# A nanobody against the helical face of a DUF4911 protein

A phenylalanine sits on one helix of our target, with a tiny glycine one turn along leaving room beside its ring. The protein is a DUF4911 domain-containing protein from Thermodesulfobacteriota, and the binder is a nanobody of 122 residues.

Here is the target: MALCSSIQLRISPDRIHYLKFILEGYDGLAILSTLNARQGIVEVRYPPEAEKDLAVLLTEINAEIIK

And here is the starting nanobody: QVQLQESGGGLVQAGGSLRLSCAKSGRGGELRMMGWFRQAPGKEREFVAAIWWSSGRTNYADSVKGRFTILRDKGMNTAYLQMNSLEPEDTAVYYCAAIEKGGRYRASWQFWGQGTQVTVSS

This is the structural model for those sequences.
Amino acid sequence: MALCSSIQLRISPDRIHYLKFILEGYDGLAILSTLNARQGIVEVRYPPEAEKDLAVLLTEINAEIIK
Amino acid sequence: QVQLQESGGGLVQAGGSLRLSCAKSGRGGELRMMGWFRQAPGKEREFVAAIWWSSGRTNYADSVKGRFTILRDKGMNTAYLQMNSLEPEDTAVYYCAAIEKGGRYRASWQFWGQGTQVTVSS
Repeated sequence: MALCSSIQLRISPDRIHYLKFILEGYDGLAILSTLNARQGIVEVRYPPEAEKDLAVLLTEINAEIIK
Repeated sequence: QVQLQESGGGLVQAGGSLRLSCAKSGRGGELRMMGWFRQAPGKEREFVAAIWWSSGRTNYADSVKGRFTILRDKGMNTAYLQMNSLEPEDTAVYYCAAIEKGGRYRASWQFWGQGTQVTVSS
């Protein structure tokens, strides 16, 4: 059993659909939920073992971790 | 290793249609994703459309949604961009891009074509 981790991010609102498209296209990587579409705030839940791969993707997308 | 060749660009009147093609060749792994970007003079390169190679799921920039369609032919390792209802603002160099299967997860596009010019006149 894997525990889920989560982070909150700020991104440009017009990139939310793109980030969701990327994250959910990789099987088992992460699930994105929109918390505030206008402000570009999303939550990403992921298995802890995916943290390294997720971090690389988030850097490539210029996502700001809010925590 | 992966080589991408765009074709199908040209001059078209506003309201017209064009279909771009991007063929993948060369040694390399299987495709994970292909996409289209464009760059107009004096502007930054912008995303147009992308498709996951296995599932066929797509994503489009808002500015082209409903007018452009990305398609793929897995057997020919070719992606297409069907562009309808073209407007002068669609004038740009269109670039094909790809992400190869395997290795680490990526959001950065690994391979790029040299571009094909699309010019939409009034």

The structures are modelled, and every effect on binding is a computer's judgment of a predicted interface, with nothing measured. Numbering runs sequentially along each chain, without an antibody scheme.

That phenylalanine is the target's F21, and the nanobody starts by surrounding it with M33, A50, W52 and N59. CDR3 reaches from the target's Y26 to a second helix bearing D53, L57 and E60. Each step makes a few swaps in the best nanobody so far, which we call the parent.

## CDR3 and the target's Y26

We begin with R32S/Y105N, which is predicted to diminish binding sharply. In the parent, R32 of CDR1 rests against the target's Y26, while Y105 of CDR3 spans the target's Y26, L29, D53 and L57. Small polar replacements plausibly leave this largely greasy patch uncovered, but the variant has no reliable binding mode to inspect.

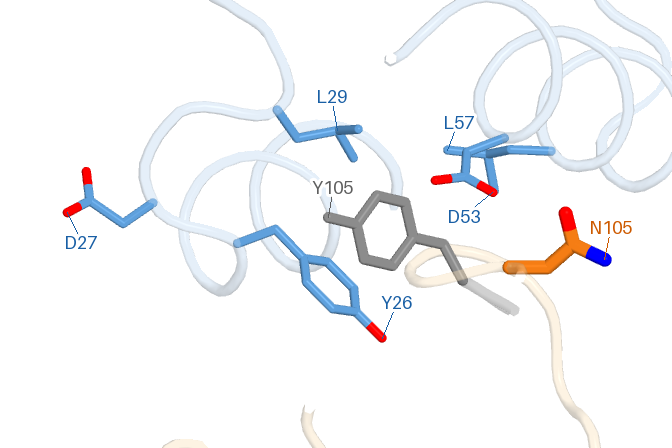
Y105N near the target's Y26, L29, D53 and L57, with the old side chain gray, the new one orange and target residues blue. Each close-up shows one of several predicted models, with close polar atoms joined by dashes; only those that persist from model to model count as bonds in the text.

Next, A50S/R106W/A107M is computed to be strongly unfavorable. The parent's A50 touches the target's F21, and the backbones of R106 and A107 hydrogen-bond to the target's Y26 and E60, respectively. With the main chain so close, bulky replacements may be hard to fit, though the model cannot place this variant with confidence.

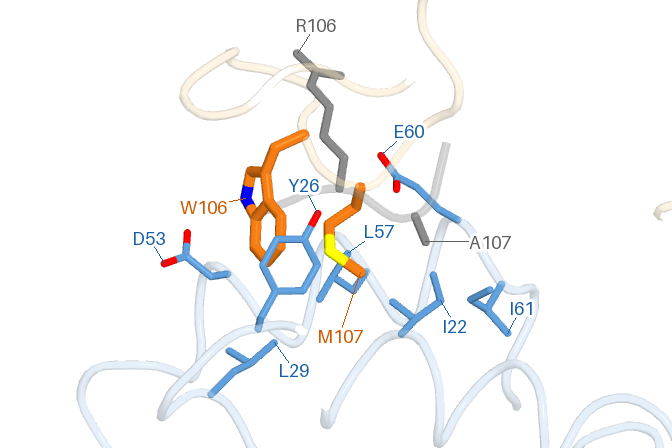
R106W/A107M laid onto the parent's pose, near the target's Y26, L57, E60 and I61.

I99V/R104L/R106K, all in CDR3, also underperforms badly in silico, with no dependable pose. I99 only grazes the target's Y26, but R104 forms a salt bridge with the target's D53 that leucine cannot make. That loss is one possible cause, and the change at 106 is another.

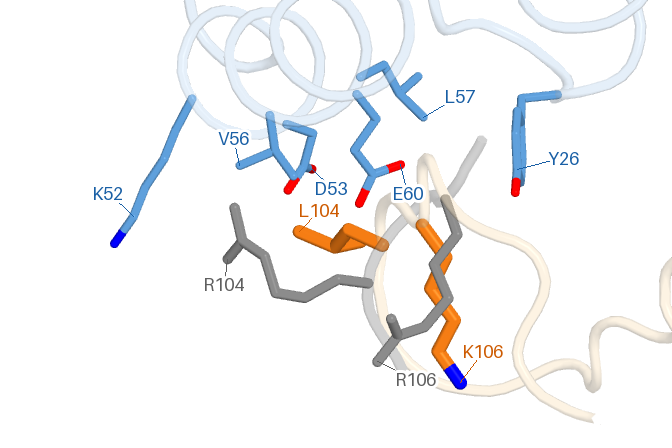
R104L/R106K laid onto the parent's pose, near the target's Y26, D53 and E60.

Step four, R106H/S108G/W109M, is predicted to be deleterious, though less severely. The parent's S108 holds the target's E60 through both backbone and side chain, and W109 hydrogen-bonds to the target's Y18. Glycine has no hydroxyl and methionine no ring NH to offer. The variant's placement is uncertain, and we keep the starting design.

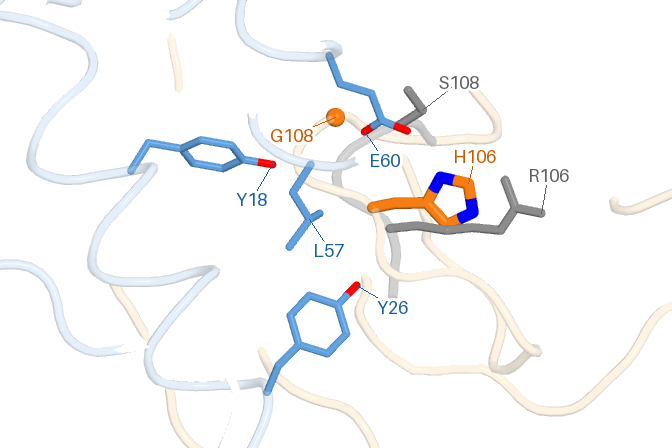
R106H/S108G beside the target's Y18, Y26, L57 and E60.

## CDR2 and the helix bearing F21

I51E/W52I is predicted to boost binding. W52 covered the target's F21, I22, G25 and Y26 and hydrogen-bonded to the backbone of F21. The smaller I52 gives up that bond and lies against the target's F21, E24 and G25. Meanwhile the nanobody's R32 and M33 settle onto that glycine, with R32 hydrogen-bonding to its backbone, although M33 lets go of the target's F21.

Perhaps the smaller side chain lets CDR1 approach the helix. Position 51 hardly meets the target either way, and we cannot split the credit. Both swaps enter the new parent.

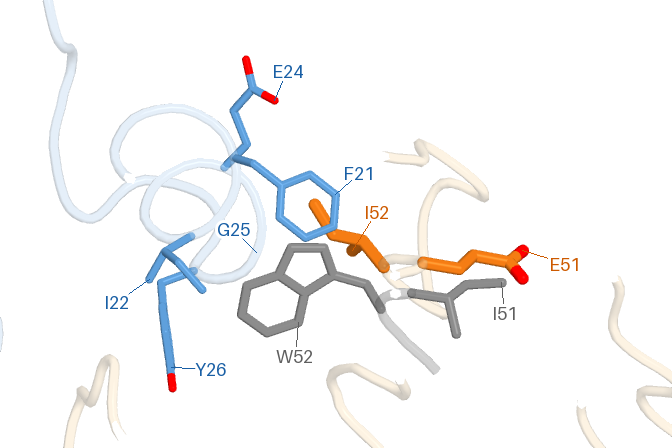
I51E/W52I against the target's F21, I22, E24, G25 and Y26.

## Between the target's Y26 and D53

With T58I/I99H/Y105M, the nanobody outperforms its parent in silico. H99 hydrogen-bonds to the target's Y26, which isoleucine only brushed. The flexible M105 keeps contact with the target's Y26 and D53 and trades L29 for L54, while position 58 stays at the fringe.

The nanobody's arginines also rearrange. R104 gives up a salt bridge it had by now formed with the target's E60 and makes a backbone hydrogen bond to Y26, and R106 pairs with the target's D53 and leans on V56. Better polar pairing may explain the gain. All three swaps carry forward.

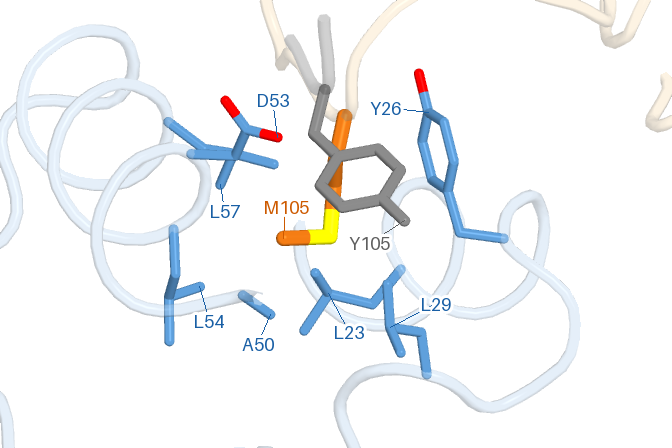
Y105M among the target's Y26, L29, D53, L54 and L57.

E51L/R106K/S108G is predicted to be highly deleterious, and no trustworthy complex emerges. Position 51 is peripheral, but the other swaps alter the grip on the acidic helix: R106 pairs with the target's D53, and the S108 hydroxyl with its E60. Disturbing both may be too much.

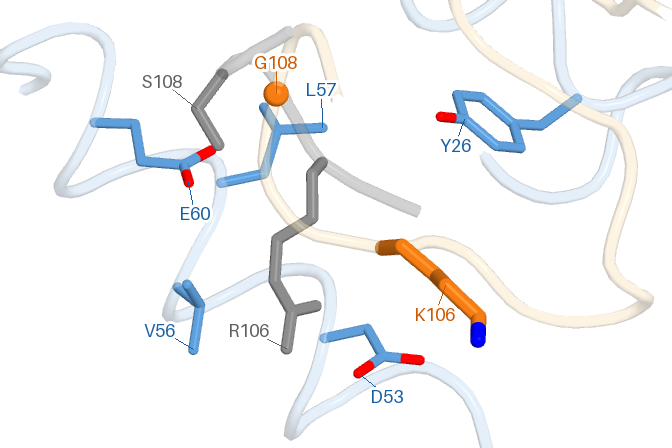
R106K/S108G laid onto the parent's pose, near the target's D53, V56 and E60.

For R32F/M105F/A107G, the computed effect is very unfavorable, again without a settled pose. Phenylalanine cannot reproduce R32's side-chain chemistry beside the target's G25 backbone, and glycine removes the methyl group with which A107 meets the target's L57 and E60. The original tyrosine fit at 105, so ring size alone is a weak explanation.

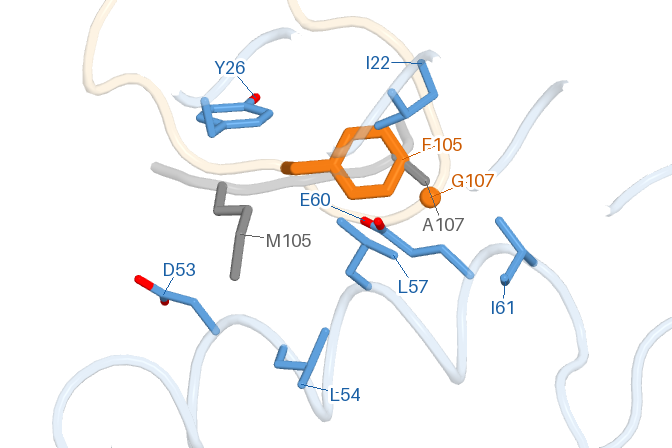
M105F/A107G laid onto the parent's pose, near the target's Y26, D53, L57 and E60.

I58L/R106K is predicted to diminish binding, and here we have a pose to read. K106 keeps the backbone hydrogen bond to the target's Y26 but loses the salt bridge to D53 and the packing on V56 and E60. The nanobody's M33 also leaves the target's G25 and Y26. Arginine's longer reach and broad, flat tip probably suit this spot better than lysine, although I58L, at the margin, may contribute.

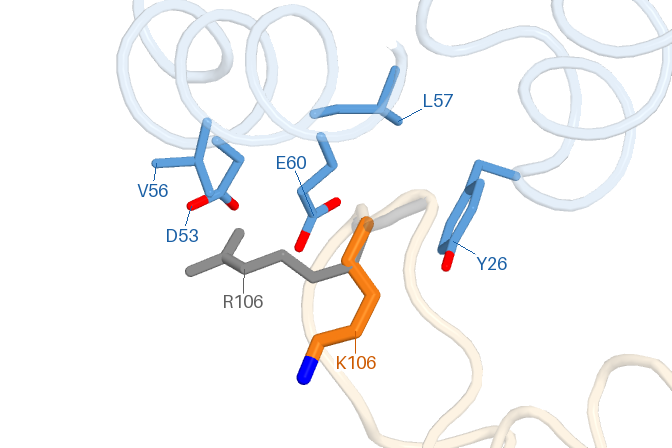
R106K facing the target's Y26, D53, V56 and E60.

## Around the target's E24

Moving to CDR2, A50P/E51F/R57Y underperforms by a wide margin in silico. The parent's R57 now forms a salt bridge with the target's E24, which tyrosine cannot do. Proline could also distort the strand where A50 meets the target's F21. Without a credible pose, both remain guesses.

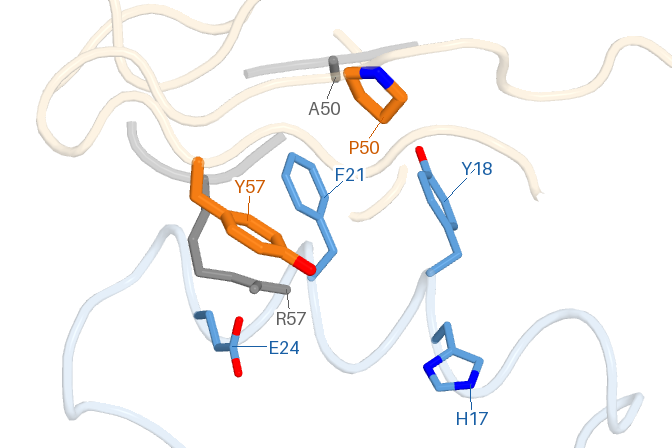
A50P/R57Y near the target's H17, Y18, F21 and E24.

A large drop in binding is predicted for M33I/E51D/S108L, whose position on the target is unresolved. The parent's M33 lies along the target's I22, G25 and Y26, and a shorter, branched residue may fit less well. Leucine at 108 drops the hydroxyl that meets the target's E60, while E51D alters a residue with hardly any contact.

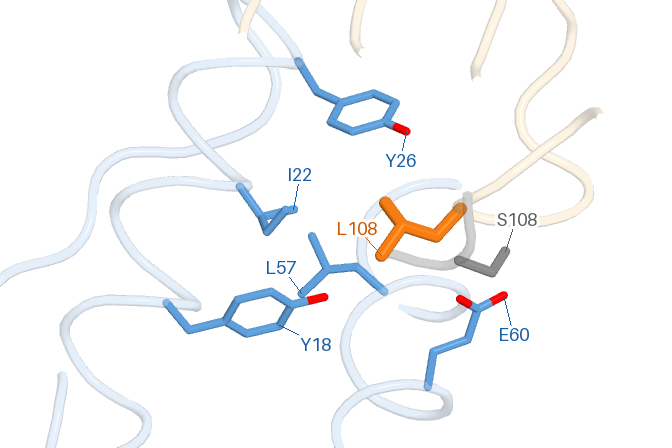
S108L near the target's I22, Y26, L57 and E60.

I52T/R57E/S108G is computed to be markedly unfavorable, with no convincing complex. R57E puts a negative charge where the target's E24 had a positive partner, so repulsion is a reasonable suspect. But threonine also offers the target's F21 less nonpolar surface, and glycine again strips the side chain from 108. The parent stays.

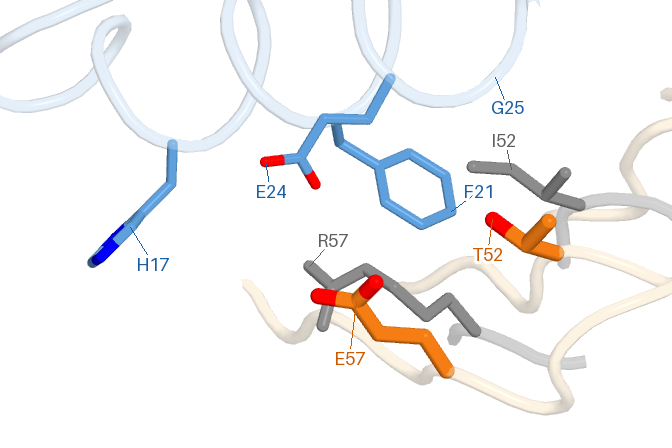
I52T/R57E beside the target's F21, E24 and G25.

## The patch at the target's I22 and L57

M105V/S108F is predicted to be beneficial, and the nanobody shifts on its target. F108 gives up serine's side-chain bond to the target's E60, keeps the backbone one, and lays its ring against I22, D53 and L57, bridging the two helices. V105 stays on the target's D53 and moves from Y26 and L54 to V56.

Elsewhere, H99 now hydrogen-bonds to the target's D53, and S54 to its D27, while M33 and R57 lose some packing. Burying the ring plausibly repays those losses. Leucine at 108 brought no such gain in different company, so the ring's shape or the accompanying valine may matter. This pair joins the parent.

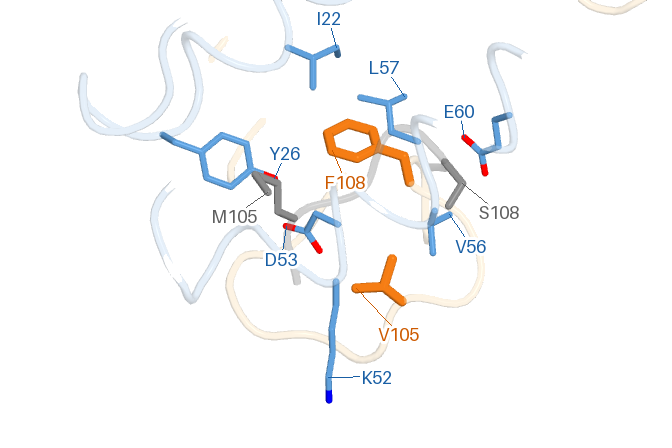
M105V/S108F near the target's I22, D53, V56, L57 and E60, with the old binder laid onto the new pose.

S54T/F108W is predicted to diminish binding severely, leaving the pose in doubt. Tryptophan may be too large for the space between the target's I22 and L57. Threonine keeps a hydroxyl, but its added methyl could disturb the bond from position 54 to the target's D27.

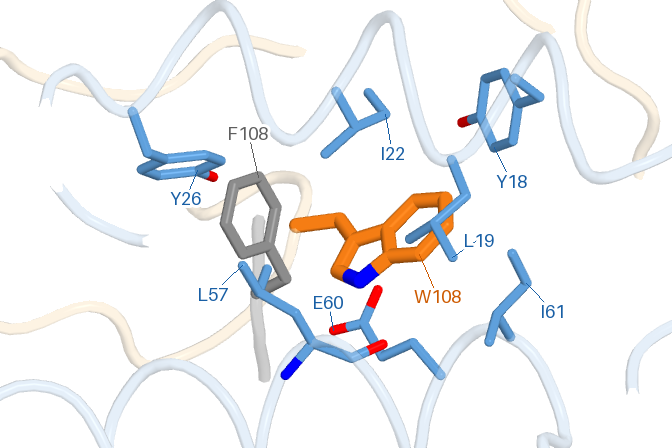
F108W among the target's Y18, I22, L57 and E60.

## The CDR2 rim and its links to CDR3

In silico, E51K/I58L greatly underperforms the parent. Both positions only skim the target's F21 before and after, so their own contacts do not explain it. Farther away, S54 loses the target's D27, and H99 turns from the target's D53 back to Y26. The effect may be indirect, perhaps through the shape of CDR2.

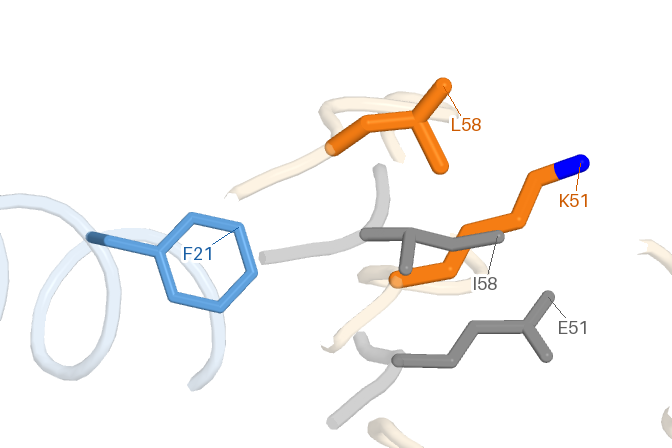
E51K/I58L near the target's F21.

R57K/F108T is predicted to be strongly deleterious. K57 preserves the salt bridge with the target's E24. T108 still touches the target's I22 and L57 and adds hydrogen bonds to Y26 and E60, but no longer reaches D53. Once more, S54 loses the target's D27 and H99 reverts to Y26. The added bonds evidently do not compensate, and the ring may help hold the shifted pose.

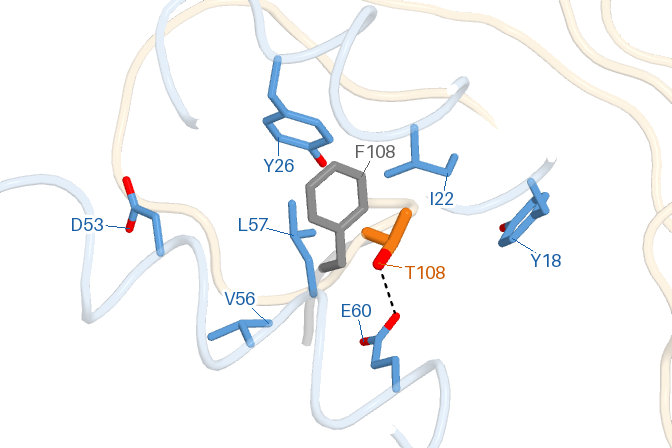
F108T among the target's I22, Y26, D53, L57 and E60.

## The whole interface

The best design comes from step thirteen and carries I51E/W52I/T58I/I99H/M105V/S108F, with position 105 having passed from tyrosine through methionine to valine. It far outperforms the start in silico, and its interface is modelled with confidence.

Its sequence is: QVQLQESGGGLVQAGGSLRLSCAKSGRGGELRMMGWFRQAPGKEREFVAAEIWSSGRINYADSVKGRFTILRDKGMNTAYLQMNSLEPEDTAVYYCAAHEKGGRVRAFWQFWGQGTQVTVSS

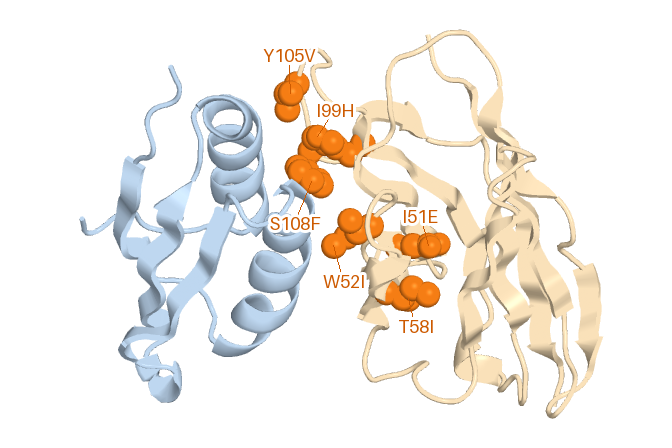
The final complex, with the target pale blue, the nanobody pale orange and side chains that differ from the start as orange spheres.

So what does this target want? Since swaps always came in groups, the preferences are inferences. Around the target's F21 and G25, the predictions favor compact nonpolar side chains, A50 and I52, with R32 bonding to the glycine's backbone and M33 resting on the target's I22. Between the target's I22 and L57 they favor phenylalanine at 108, with valine at 105 against D53 and V56.

Around that core, they favor polar partners: H99 for the target's D53, S54 for D27, R57 for E24 and N59 for H17. The nanobody's F47 and W109 attend to the target's Y18.

The predictions argue against a negative charge facing the target's E24, and against tryptophan, threonine or glycine at 108. They also favor leaving E51, I58 and R106 alone. None is a main contact in the final model, yet every variant replacing one of them fares worse than its parent.